# Reading a Binder Against gp38, One Swap at a Time

## The problem at this site

Q: What does the surface ask of a binder?

A: The target is the tail assembly chaperone gp38 from Enterobacteriaceae, a protein known for helping phage tail fibres assemble. The site mixes several kinds of chemistry. Aromatic and nonpolar side chains such as Tyr64, Phe68 and Ile82 offer greasy patches, Arg8 and Lys85 bring positive charge, and the loop around Asn19 and Gln21 exposes backbone that wants hydrogen-bonding partners. A binder has to satisfy all three at once. The structures and rankings here are all computed; nobody's binding measurements enter into them.

Target sequence: MKLKSVKRYYPDDMPFGENIQYFIDENGVDFYSAIEHFNLKYKLCIHPETKVIHSVSEDISKLYPAGFDIVETDNVPYDDIISGKYQFVDNRIIMRTYNEIEITQITNIEKSERLKLANKNIMPLQDAVDLGIATTEEMQKLDAWKKYRVEINRTNTSNSLNISWPLPPNV

Q: Where does the binder begin?

A: It is a 67-residue minibinder built from four helices. Each design below is compared with the parent, meaning the best design so far, and replaces it only if it is predicted to bind better.

Starting binder: DLDRAREDLPLREQILRWLRRNGVDEGVIAIAREVFSGEFMRAPTEEEERQIRELEEAQAEFMAELR

Backbone model:
Amino acid sequence: MKLKSVKRYYPDDMPFGENIQYFIDENGVDFYSAIEHFNLKYKLCIHPETKVIHSVSEDISKLYPAGFDIVETDNVPYDDIISGKYQFVDNRIIMRTYNEIEITQITNIEKSERLKLANKNIMPLQDAVDLGIATTEEMQKLDAWKKYRVEINRTNTSNSLNISWPLPPNV
Amino acid sequence: DLDRAREDLPLREQILRWLRRNGVDEGVIAIAREVFSGEFMRAPTEEEERQIRELEEAQAEFMAELR
Repeated sequence: MKLKSVKRYYPDDMPFGENIQYFIDENGVDFYSAIEHFNLKYKLCIHPETKVIHSVSEDISKLYPAGFDIVETDNVPYDDIISGKYQFVDNRIIMRTYNEIEITQITNIEKSERLKLANKNIMPLQDAVDLGIATTEEMQKLDAWKKYRVEINRTNTSNSLNISWPLPPNV
Repeated sequence: DLDRAREDLPLREQILRWLRRNGVDEGVIAIAREVFSGEFMRAPTEEEERQIRELEEAQAEFMAELR
């Protein structure tokens, strides 16, 4: 469950009690009505633009949600999580040193390494085919590596560190 | 337990110190403490509404300067 850009509001009927503050996200979801839909151990208030983690609680009712997105996770791997050094991006807690540019750089390096492996295996096999001396096995390996290279090139690296990379051929 | 782990200075404490350095009135600081403790869920007065807006603006400004 996620709430986006939560703000204070004034409902007409006050379904969760009178004389309390009410909160709503940008999609019209009331904070109190959303509580039962949060199922993971930790709930976080994060800044809507920078994704910097402001607060965390196992009990969502202890969060003051106005001004934040509200998100959830089962894993908090740092004991200084609310120090301002961490962001919640793509369902992961990362240090701020991994901004969107750095995420793209990391995933593009991983993509490039896989393409390099594919090209290394393709080049000698392609030479054998071009010279008319490739065996049936070499032709099959070439096709497998070319398919792998196509799949790697088509893999989207723009917005996630958690990429399901195609597996290289065994042969 | 995370609640028992030693933490570095949390963002809420950094924000309170920043508010104090910038001469923000004591009413806003008092509201900030209640908000950060999760104790301010009651409907605010008109003055408290103003104080909340000032806190929200200051907090947004502080958070935007983190890099």

## Aspartate 1 to glutamate

Q: Asp1 sits in the loop at the binder's start and has no lasting contact with the target. How should the aspartate 1 to glutamate design be ranked against the parent?

A: Level with it, by prediction, so the parent stays. Glu1 finds no lasting contact either. The swap keeps the negative charge and adds a little length, at a spot where the target is probably out of reach.

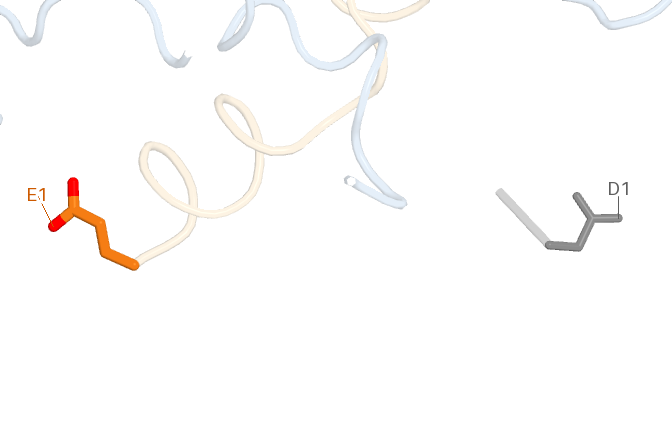
Aspartate 1 to glutamate, with the old side chain gray and the new one orange; no target residue, which would be blue, is close enough to be drawn. Only one of the repeated predictions is pictured each time, with dashes for its possible hydrogen bonds; only those that persist from model to model count as bonds in the text.

## Valine 35 to asparagine, with glutamate 49 to asparagine

Q: Binder Val35, on helix 3, rests against target Tyr64. Binder Glu49, on helix 4, forms a salt bridge with Arg8 and a hydrogen bond to Tyr10. Which way does binding move when both become asparagine?

A: Downward, in the prediction, and the parent stays. The model gives no trustworthy placement for either new side chain, so the new contacts are unknown. A likely reason is that neutral asparagine cannot replace the salt bridge to Arg8, though the pair does not show which swap costs more.

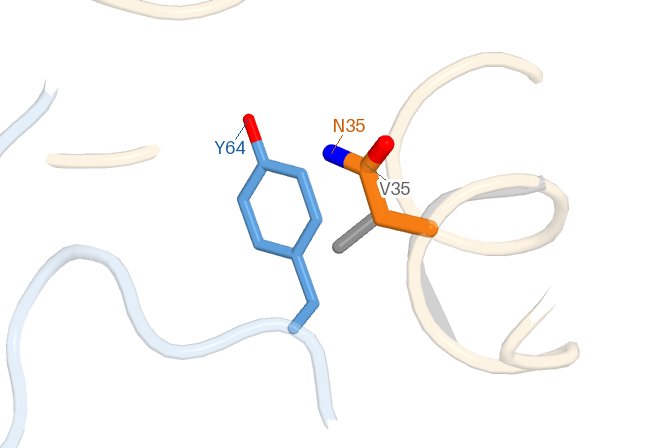
Valine 35 to asparagine, drawn with target Tyr64.

## Phenylalanine 40 to glutamine

Q: Phe40 lies in the loop after helix 3, where its backbone hydrogen-bonds to target Gln21 and its side chain lies against the same residue. Does glutamine here leave the binder binding any differently?

A: No, the prediction is essentially unchanged, and the parent stays. Gln40 makes only slight contact with Tyr32, and the link to Gln21 is gone. Elsewhere, binder Gln59 now leans on target Phe68, which may make up for the loss.

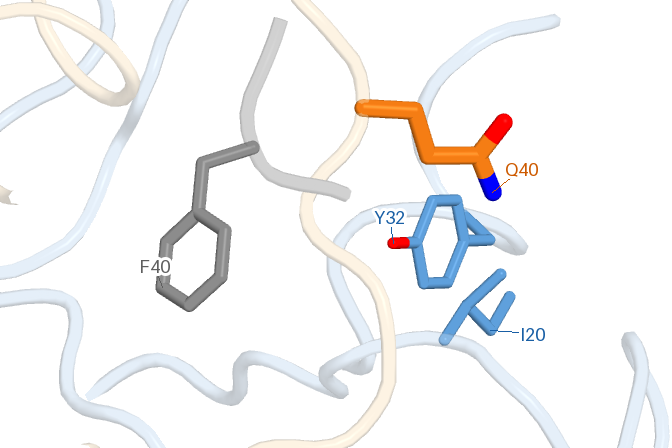
Phenylalanine 40 to glutamine, drawn with target Ile20 and Tyr32.

## Glutamate 7 to arginine, with aspartate 8 to serine

Q: On helix 1, Glu7 has no lasting contact. Asp8 forms a salt bridge with target Lys85 but also sits near the like-charged Asp80. Gain, loss or no change from swapping both?

A: No change is predicted, and the parent stays. Arg7 only grazes Ser83, Ser8 touches nothing lasting, and binder Arg67 comes to lie against Thr50. Perhaps losing the attraction to Lys85 is offset by losing the repulsion from Asp80.

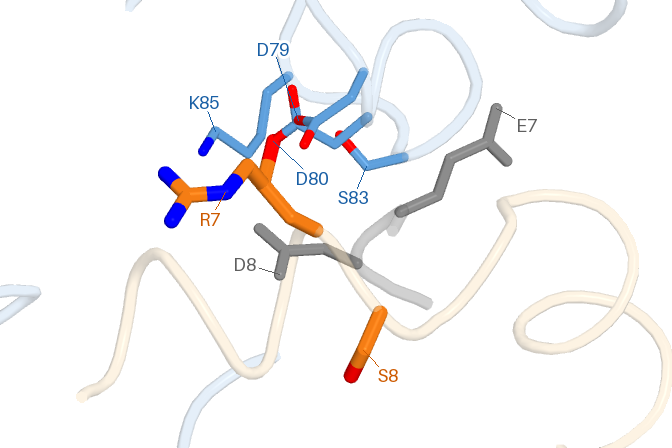
Glutamate 7 to arginine and aspartate 8 to serine, drawn with target Asp79, Asp80, Ser83 and Lys85.

## Valine 35 to alanine, with isoleucine 52 to leucine

Q: Val35 rests against target Tyr64, and Ile52, on helix 4, against Arg8. How should the design with alanine at 35 and leucine at 52 be ranked against the parent?

A: Above it, by prediction, so both swaps are carried forward in a new parent. Ala35 still meets Tyr64 and Leu52 still meets Arg8, but the whole pose shifts and binder Met41 now reaches Tyr64 as well. The smaller alanine may let the chains sit differently, though the two swaps cannot be told apart here.

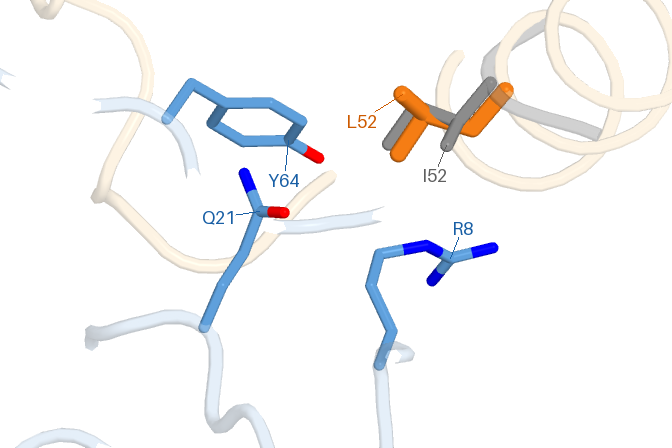
Isoleucine 52 to leucine, drawn with target Arg8, Gln21 and Tyr64.

## Phenylalanine 40 to methionine

Q: In this parent, Phe40 holds target Gln21 through a backbone hydrogen bond. Which direction does binding move with methionine in its place?

A: Downward, as predicted, and the parent stays. The backbone bond to Gln21 survives, and Met40 even lies against Tyr64. The listed contacts therefore do not explain the loss.

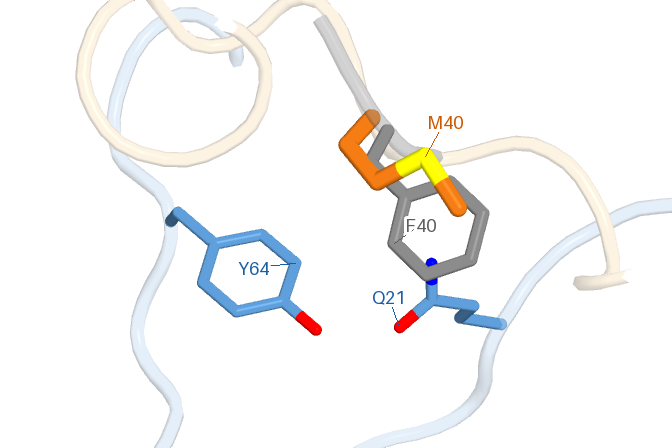
Phenylalanine 40 to methionine, drawn with target Gln21 and Tyr64.

## Leucine 2 to isoleucine

Q: Leu2, near the start of helix 1, only brushes target Arg114. Would isoleucine make the binder bind any differently?

A: No, the predicted binding is essentially the same, and the parent stays. Ile2 has no lasting contact. Since the two side chains are alike in size and greasiness, and little was touching to begin with, a flat result is unsurprising.

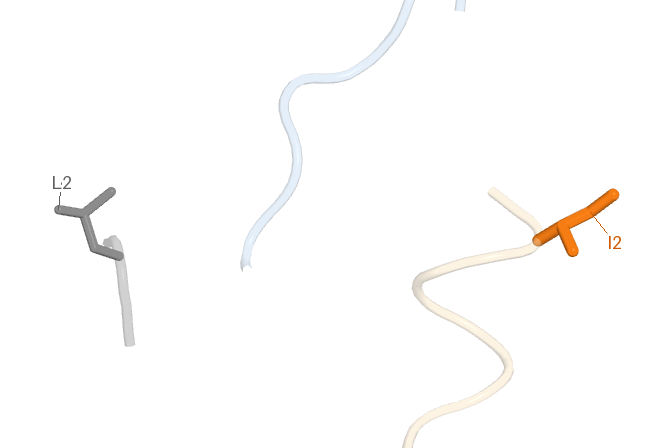
Leucine 2 to isoleucine; no target residue is close enough to be drawn.

## Proline 10 to arginine, with isoleucine 15 to tyrosine

Q: Pro10, in the loop before helix 2, rests against target Ile82, while Ile15, on helix 2, makes slight contact with His54. Gain, loss or no change from arginine at 10 and tyrosine at 15?

A: A large loss is predicted, and the parent stays. Neither new side chain can be placed with any trust. One plausible cause is that a long, charged arginine suits nonpolar Ile82 poorly, but the tyrosine may share the blame.

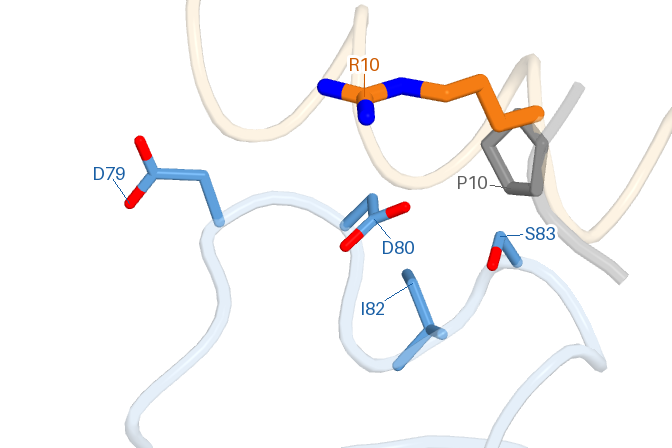
Proline 10 to arginine, drawn with target Asp79, Asp80, Ile82 and Ser83.

## Leucine 55 to phenylalanine

Q: Leu55 is on helix 4 and has no lasting contact with the target. How should the leucine 55 to phenylalanine design be ranked against the parent?

A: Above it, by prediction, and Phe55 is carried forward. The new ring has no lasting contact of its own. Around it, binder Phe40 now meets Tyr64 and Gln59 hydrogen-bonds to His54, while Met41 leaves Tyr64 and Arg53 comes near the like-charged Arg8. The benefit, if real, is probably indirect, with the larger side chain resettling its neighbours.

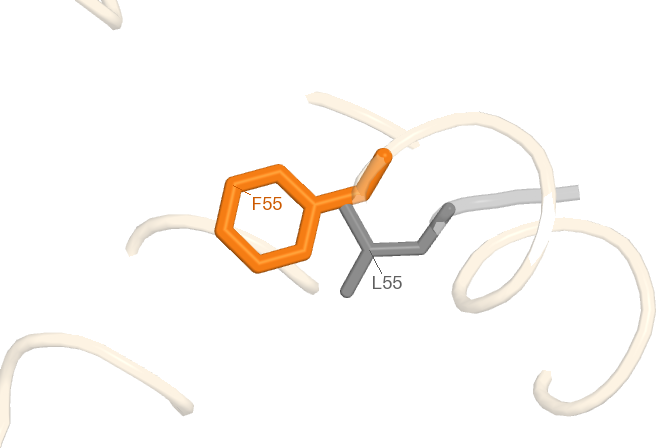
Leucine 55 to phenylalanine; no target residue is close enough to be drawn.

## Leucine 66 to phenylalanine

Q: Leu66, in the loop at the binder's end, rests against target Arg96 and hydrogen-bonds to it through its backbone. Which direction does binding move with phenylalanine here?

A: Upward, in the prediction, and Phe66 joins the parent. Yet the new residue only skims His47 and Thr50, and its links to Arg96 are gone. The contacts do not account for the gain.

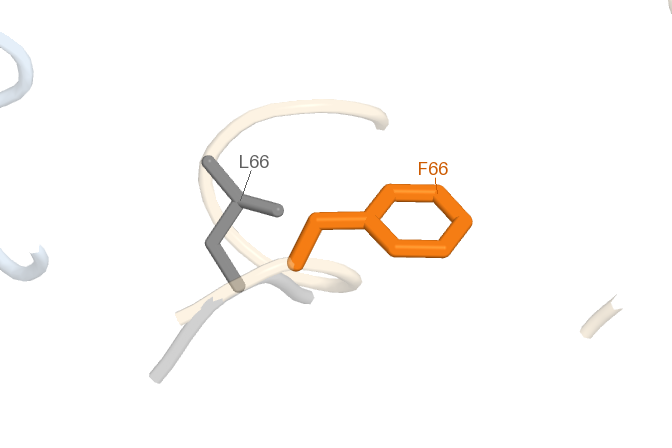
Leucine 66 to phenylalanine; no target residue is close enough to be drawn.

## Arginine 12 to proline

Q: Arg12, at the start of helix 2, lies against target His54. Does proline leave the binder binding any differently from the parent?

A: Yes, more weakly, by prediction, and the parent stays. Pro12 makes only slight contact with His54 and Ile82. Asp8 gains a salt bridge with Lys85, and the backbones of Phe66 and Arg67 hydrogen-bond to Arg96, but Glu56 loses its contact with Arg8 and Met63 its contact with Phe68. Those losses on helix 4 may outweigh the gains.

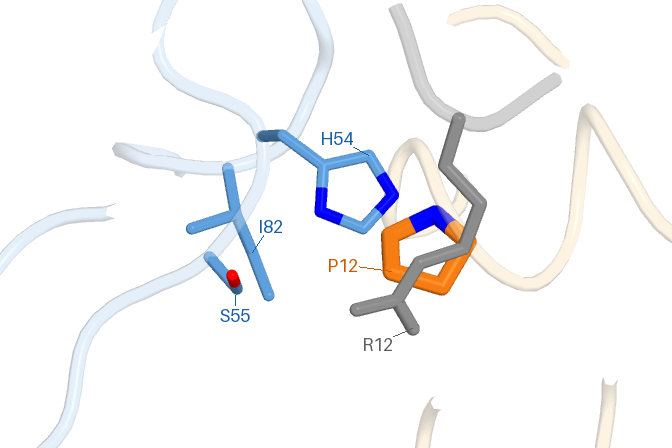
Arginine 12 to proline, drawn with target His54, Ser55 and Ile82.

## Phenylalanine 40 to serine

Q: Phe40 again offers its backbone hydrogen bond to target Gln21. Gain, loss or no change from serine?

A: A large loss is predicted, and the parent stays. Ser40 merely grazes Gln21 without the hydrogen bond. Met63 gains a backbone hydrogen bond to His47, while Glu56 lets go of Arg8. Serine is far smaller than phenylalanine, which probably leaves less surface to bury.

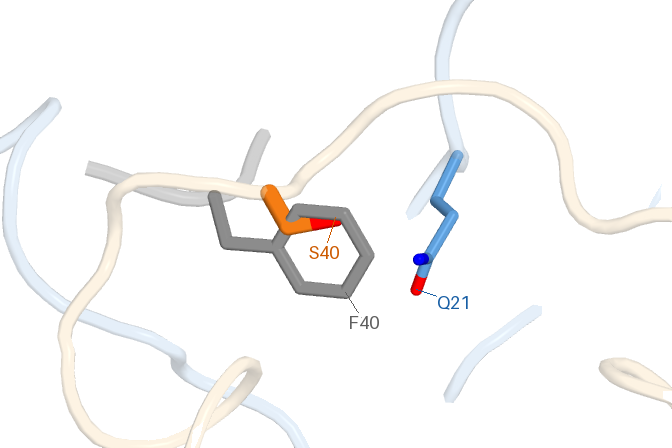
Phenylalanine 40 to serine, drawn with target Gln21.

## Glutamate 7 to glutamine, with leucine 11 to phenylalanine

Q: In this parent, Glu7 forms a salt bridge with target Arg96, though near the like-charged Glu102. Leu11, on helix 2, rests against Val52 and His54. How should the double swap be ranked against the parent?

A: Below it, by prediction, and the parent stays. Phe11 keeps both neighbours, adds Gly84 and pairs backbone to backbone with Ile82. Gln7 only skims Glu110, Arg114 and Trp165, and Glu56 loses Arg8. Neutral glutamine cannot keep the salt bridge, a possible cause, but the pair leaves the matter open.

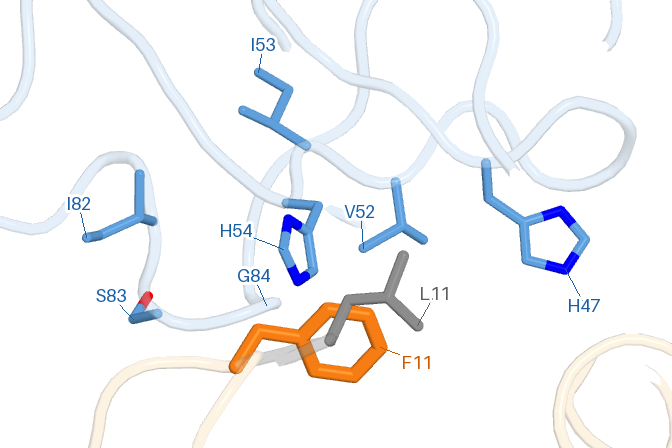
Leucine 11 to phenylalanine, drawn with target His47, Val52, Ile53, His54, Ile82, Ser83 and Gly84.

## Arginine 42 to tryptophan

Q: Arg42, in the loop before helix 4, hydrogen-bonds to target Gln21 through its backbone. Which direction does binding move with tryptophan?

A: Downward, as predicted, and the parent stays. The backbone bond remains. Asp8 even gains a salt bridge with Lys85, and both Met63 and Phe66 engage His47. Nothing in these contacts explains the loss.

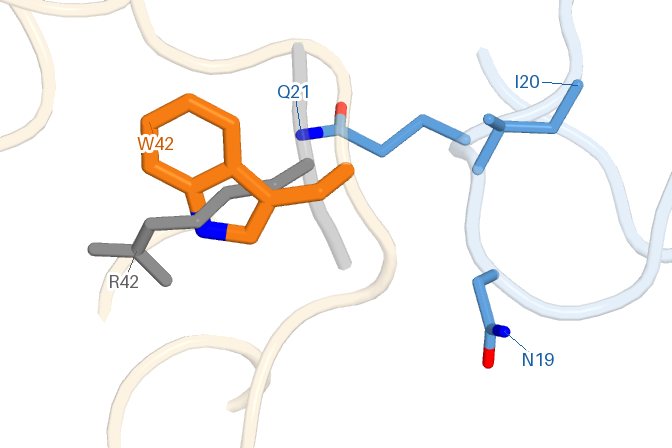
Arginine 42 to tryptophan, drawn with target Asn19, Ile20 and Gln21.

## Glutamate 49 to aspartate, with leucine 52 to tryptophan

Q: Glu49 holds target Arg8 by a salt bridge and Tyr10 by a hydrogen bond, and Leu52 rests against Arg8. Would aspartate and tryptophan make the binder bind differently?

A: Yes, far more weakly, in the prediction, and the parent stays. Asp49 keeps both of its partners. Trp52 leaves Arg8 for Gln21 and Tyr64, Phe40 moves onto Phe23, Leu63 and Pro65, and Arg42 loses its backbone bond to Gln21. The bulk of tryptophan may be what disturbs the loop, though the swaps are not separated.

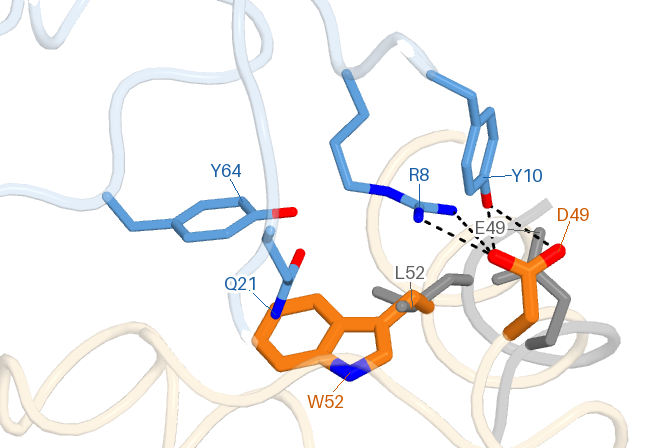
Leucine 52 to tryptophan and glutamate 49 to aspartate, drawn with target Arg8, Tyr10, Gln21 and Tyr64.

## Aspartate 8 to glutamate, with arginine 17 to tyrosine

Q: Asp8 now only grazes target Ser83, and Arg17, on helix 2, has no lasting contact. Gain, loss or no change from glutamate and tyrosine?

A: A large loss is predicted, and the parent stays. Glu8 touches nothing lasting, while Tyr17 lies against Ile109 and hydrogen-bonds to Ser112. Added contacts alongside a worse ranking are a puzzle that the model leaves unexplained.

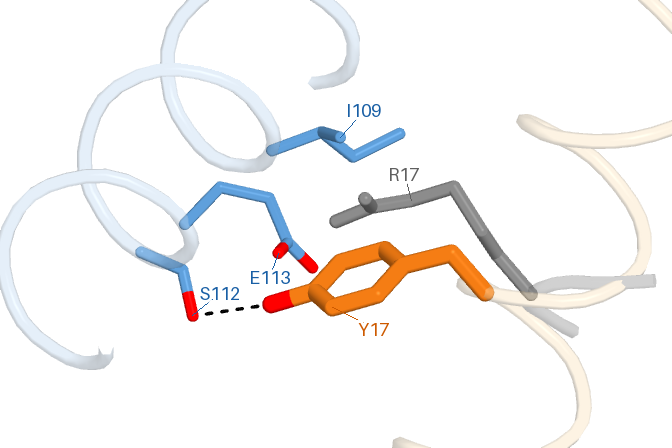
Arginine 17 to tyrosine, drawn with target Ile109, Ser112 and Glu113.

## Arginine 12 to proline, with phenylalanine 36 to tyrosine

Q: Arg12 lies against target His54, and Phe36, on helix 3, against His54 and Phe68. How should the design with proline at 12 and tyrosine at 36 be ranked against the parent?

A: Above it, by prediction, and both swaps are carried forward. Pro12 and Tyr36 both rest against His54. Phe55 now reaches Tyr64, Gln59 hydrogen-bonds to the backbone of Ala66, and Arg53 no longer crowds the like-charged Arg8. Since proline 12 alone is predicted to weaken this same parent, tyrosine 36 seems to help in its company; tyrosine 36 alone is untested.

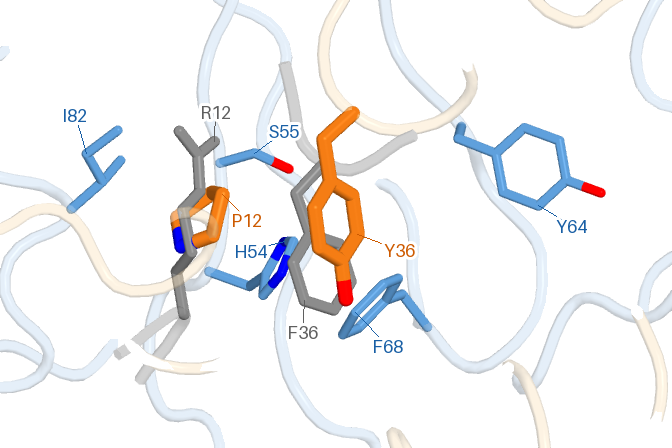
Phenylalanine 36 to tyrosine and arginine 12 to proline, drawn with target His54, Ser55, Tyr64, Phe68 and Ile82.

## The best design

Q: Which design comes out on top?

A: This last one, predicted to bind far better than the starting binder. It carries Pro12, Ala35, Tyr36, Leu52, Phe55 and Phe66, and its interface is modelled with confidence.

Final binder: DLDRAREDLPLPEQILRWLRRNGVDEGVIAIAREAYSGEFMRAPTEEEERQLREFEEAQAEFMAEFR

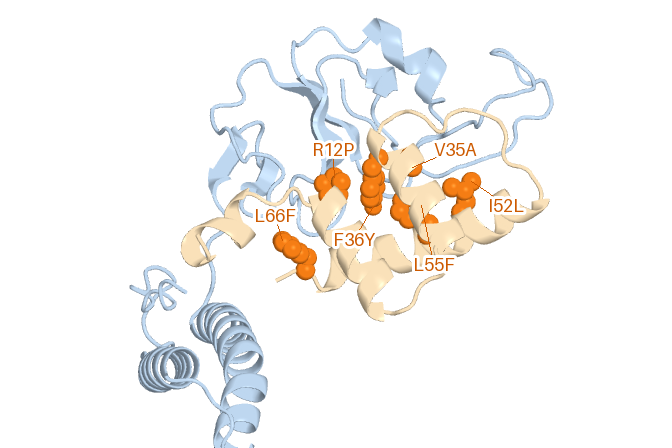
The whole final complex, target pale blue and binder pale orange, with the side chains that differ from the start shown as orange spheres.

## What this target wants from a binder

Q: Which positions carry the interface, and what does each need?

A: The predictions favor a negative patch on helix 4, where Glu49 and Glu56 meet target Arg8, with Leu52 beside them. Losing the charge at 49 accompanies a predicted loss, though never in isolation. Around Tyr64 they favor small Ala35 and aromatic Phe55, and against His54 they favor Leu11, Pro12 and Tyr36, the last two as a pair. Pro10 suits Ile82. The loop from Phe40 to Ala43 supplies backbone hydrogen bonds to Gln21 and Asn19. At 40, phenylalanine is the safest choice: methionine and serine are predicted to be worse, and glutamine only held level, in the starting binder. Phe66 is favored too, for reasons the contacts do not show.

Q: What is best avoided?

A: The predictions speak against tryptophan at 42, and against proline at 12 without tyrosine at 36. They also warn, less specifically, about the pairs containing arginine 10, tryptophan 52 or tyrosine 17. The ends of the binder at 1 and 2 tolerate mild swaps. Above all, a new contact is no promise of a better binder: several designs gain contacts and still rank lower.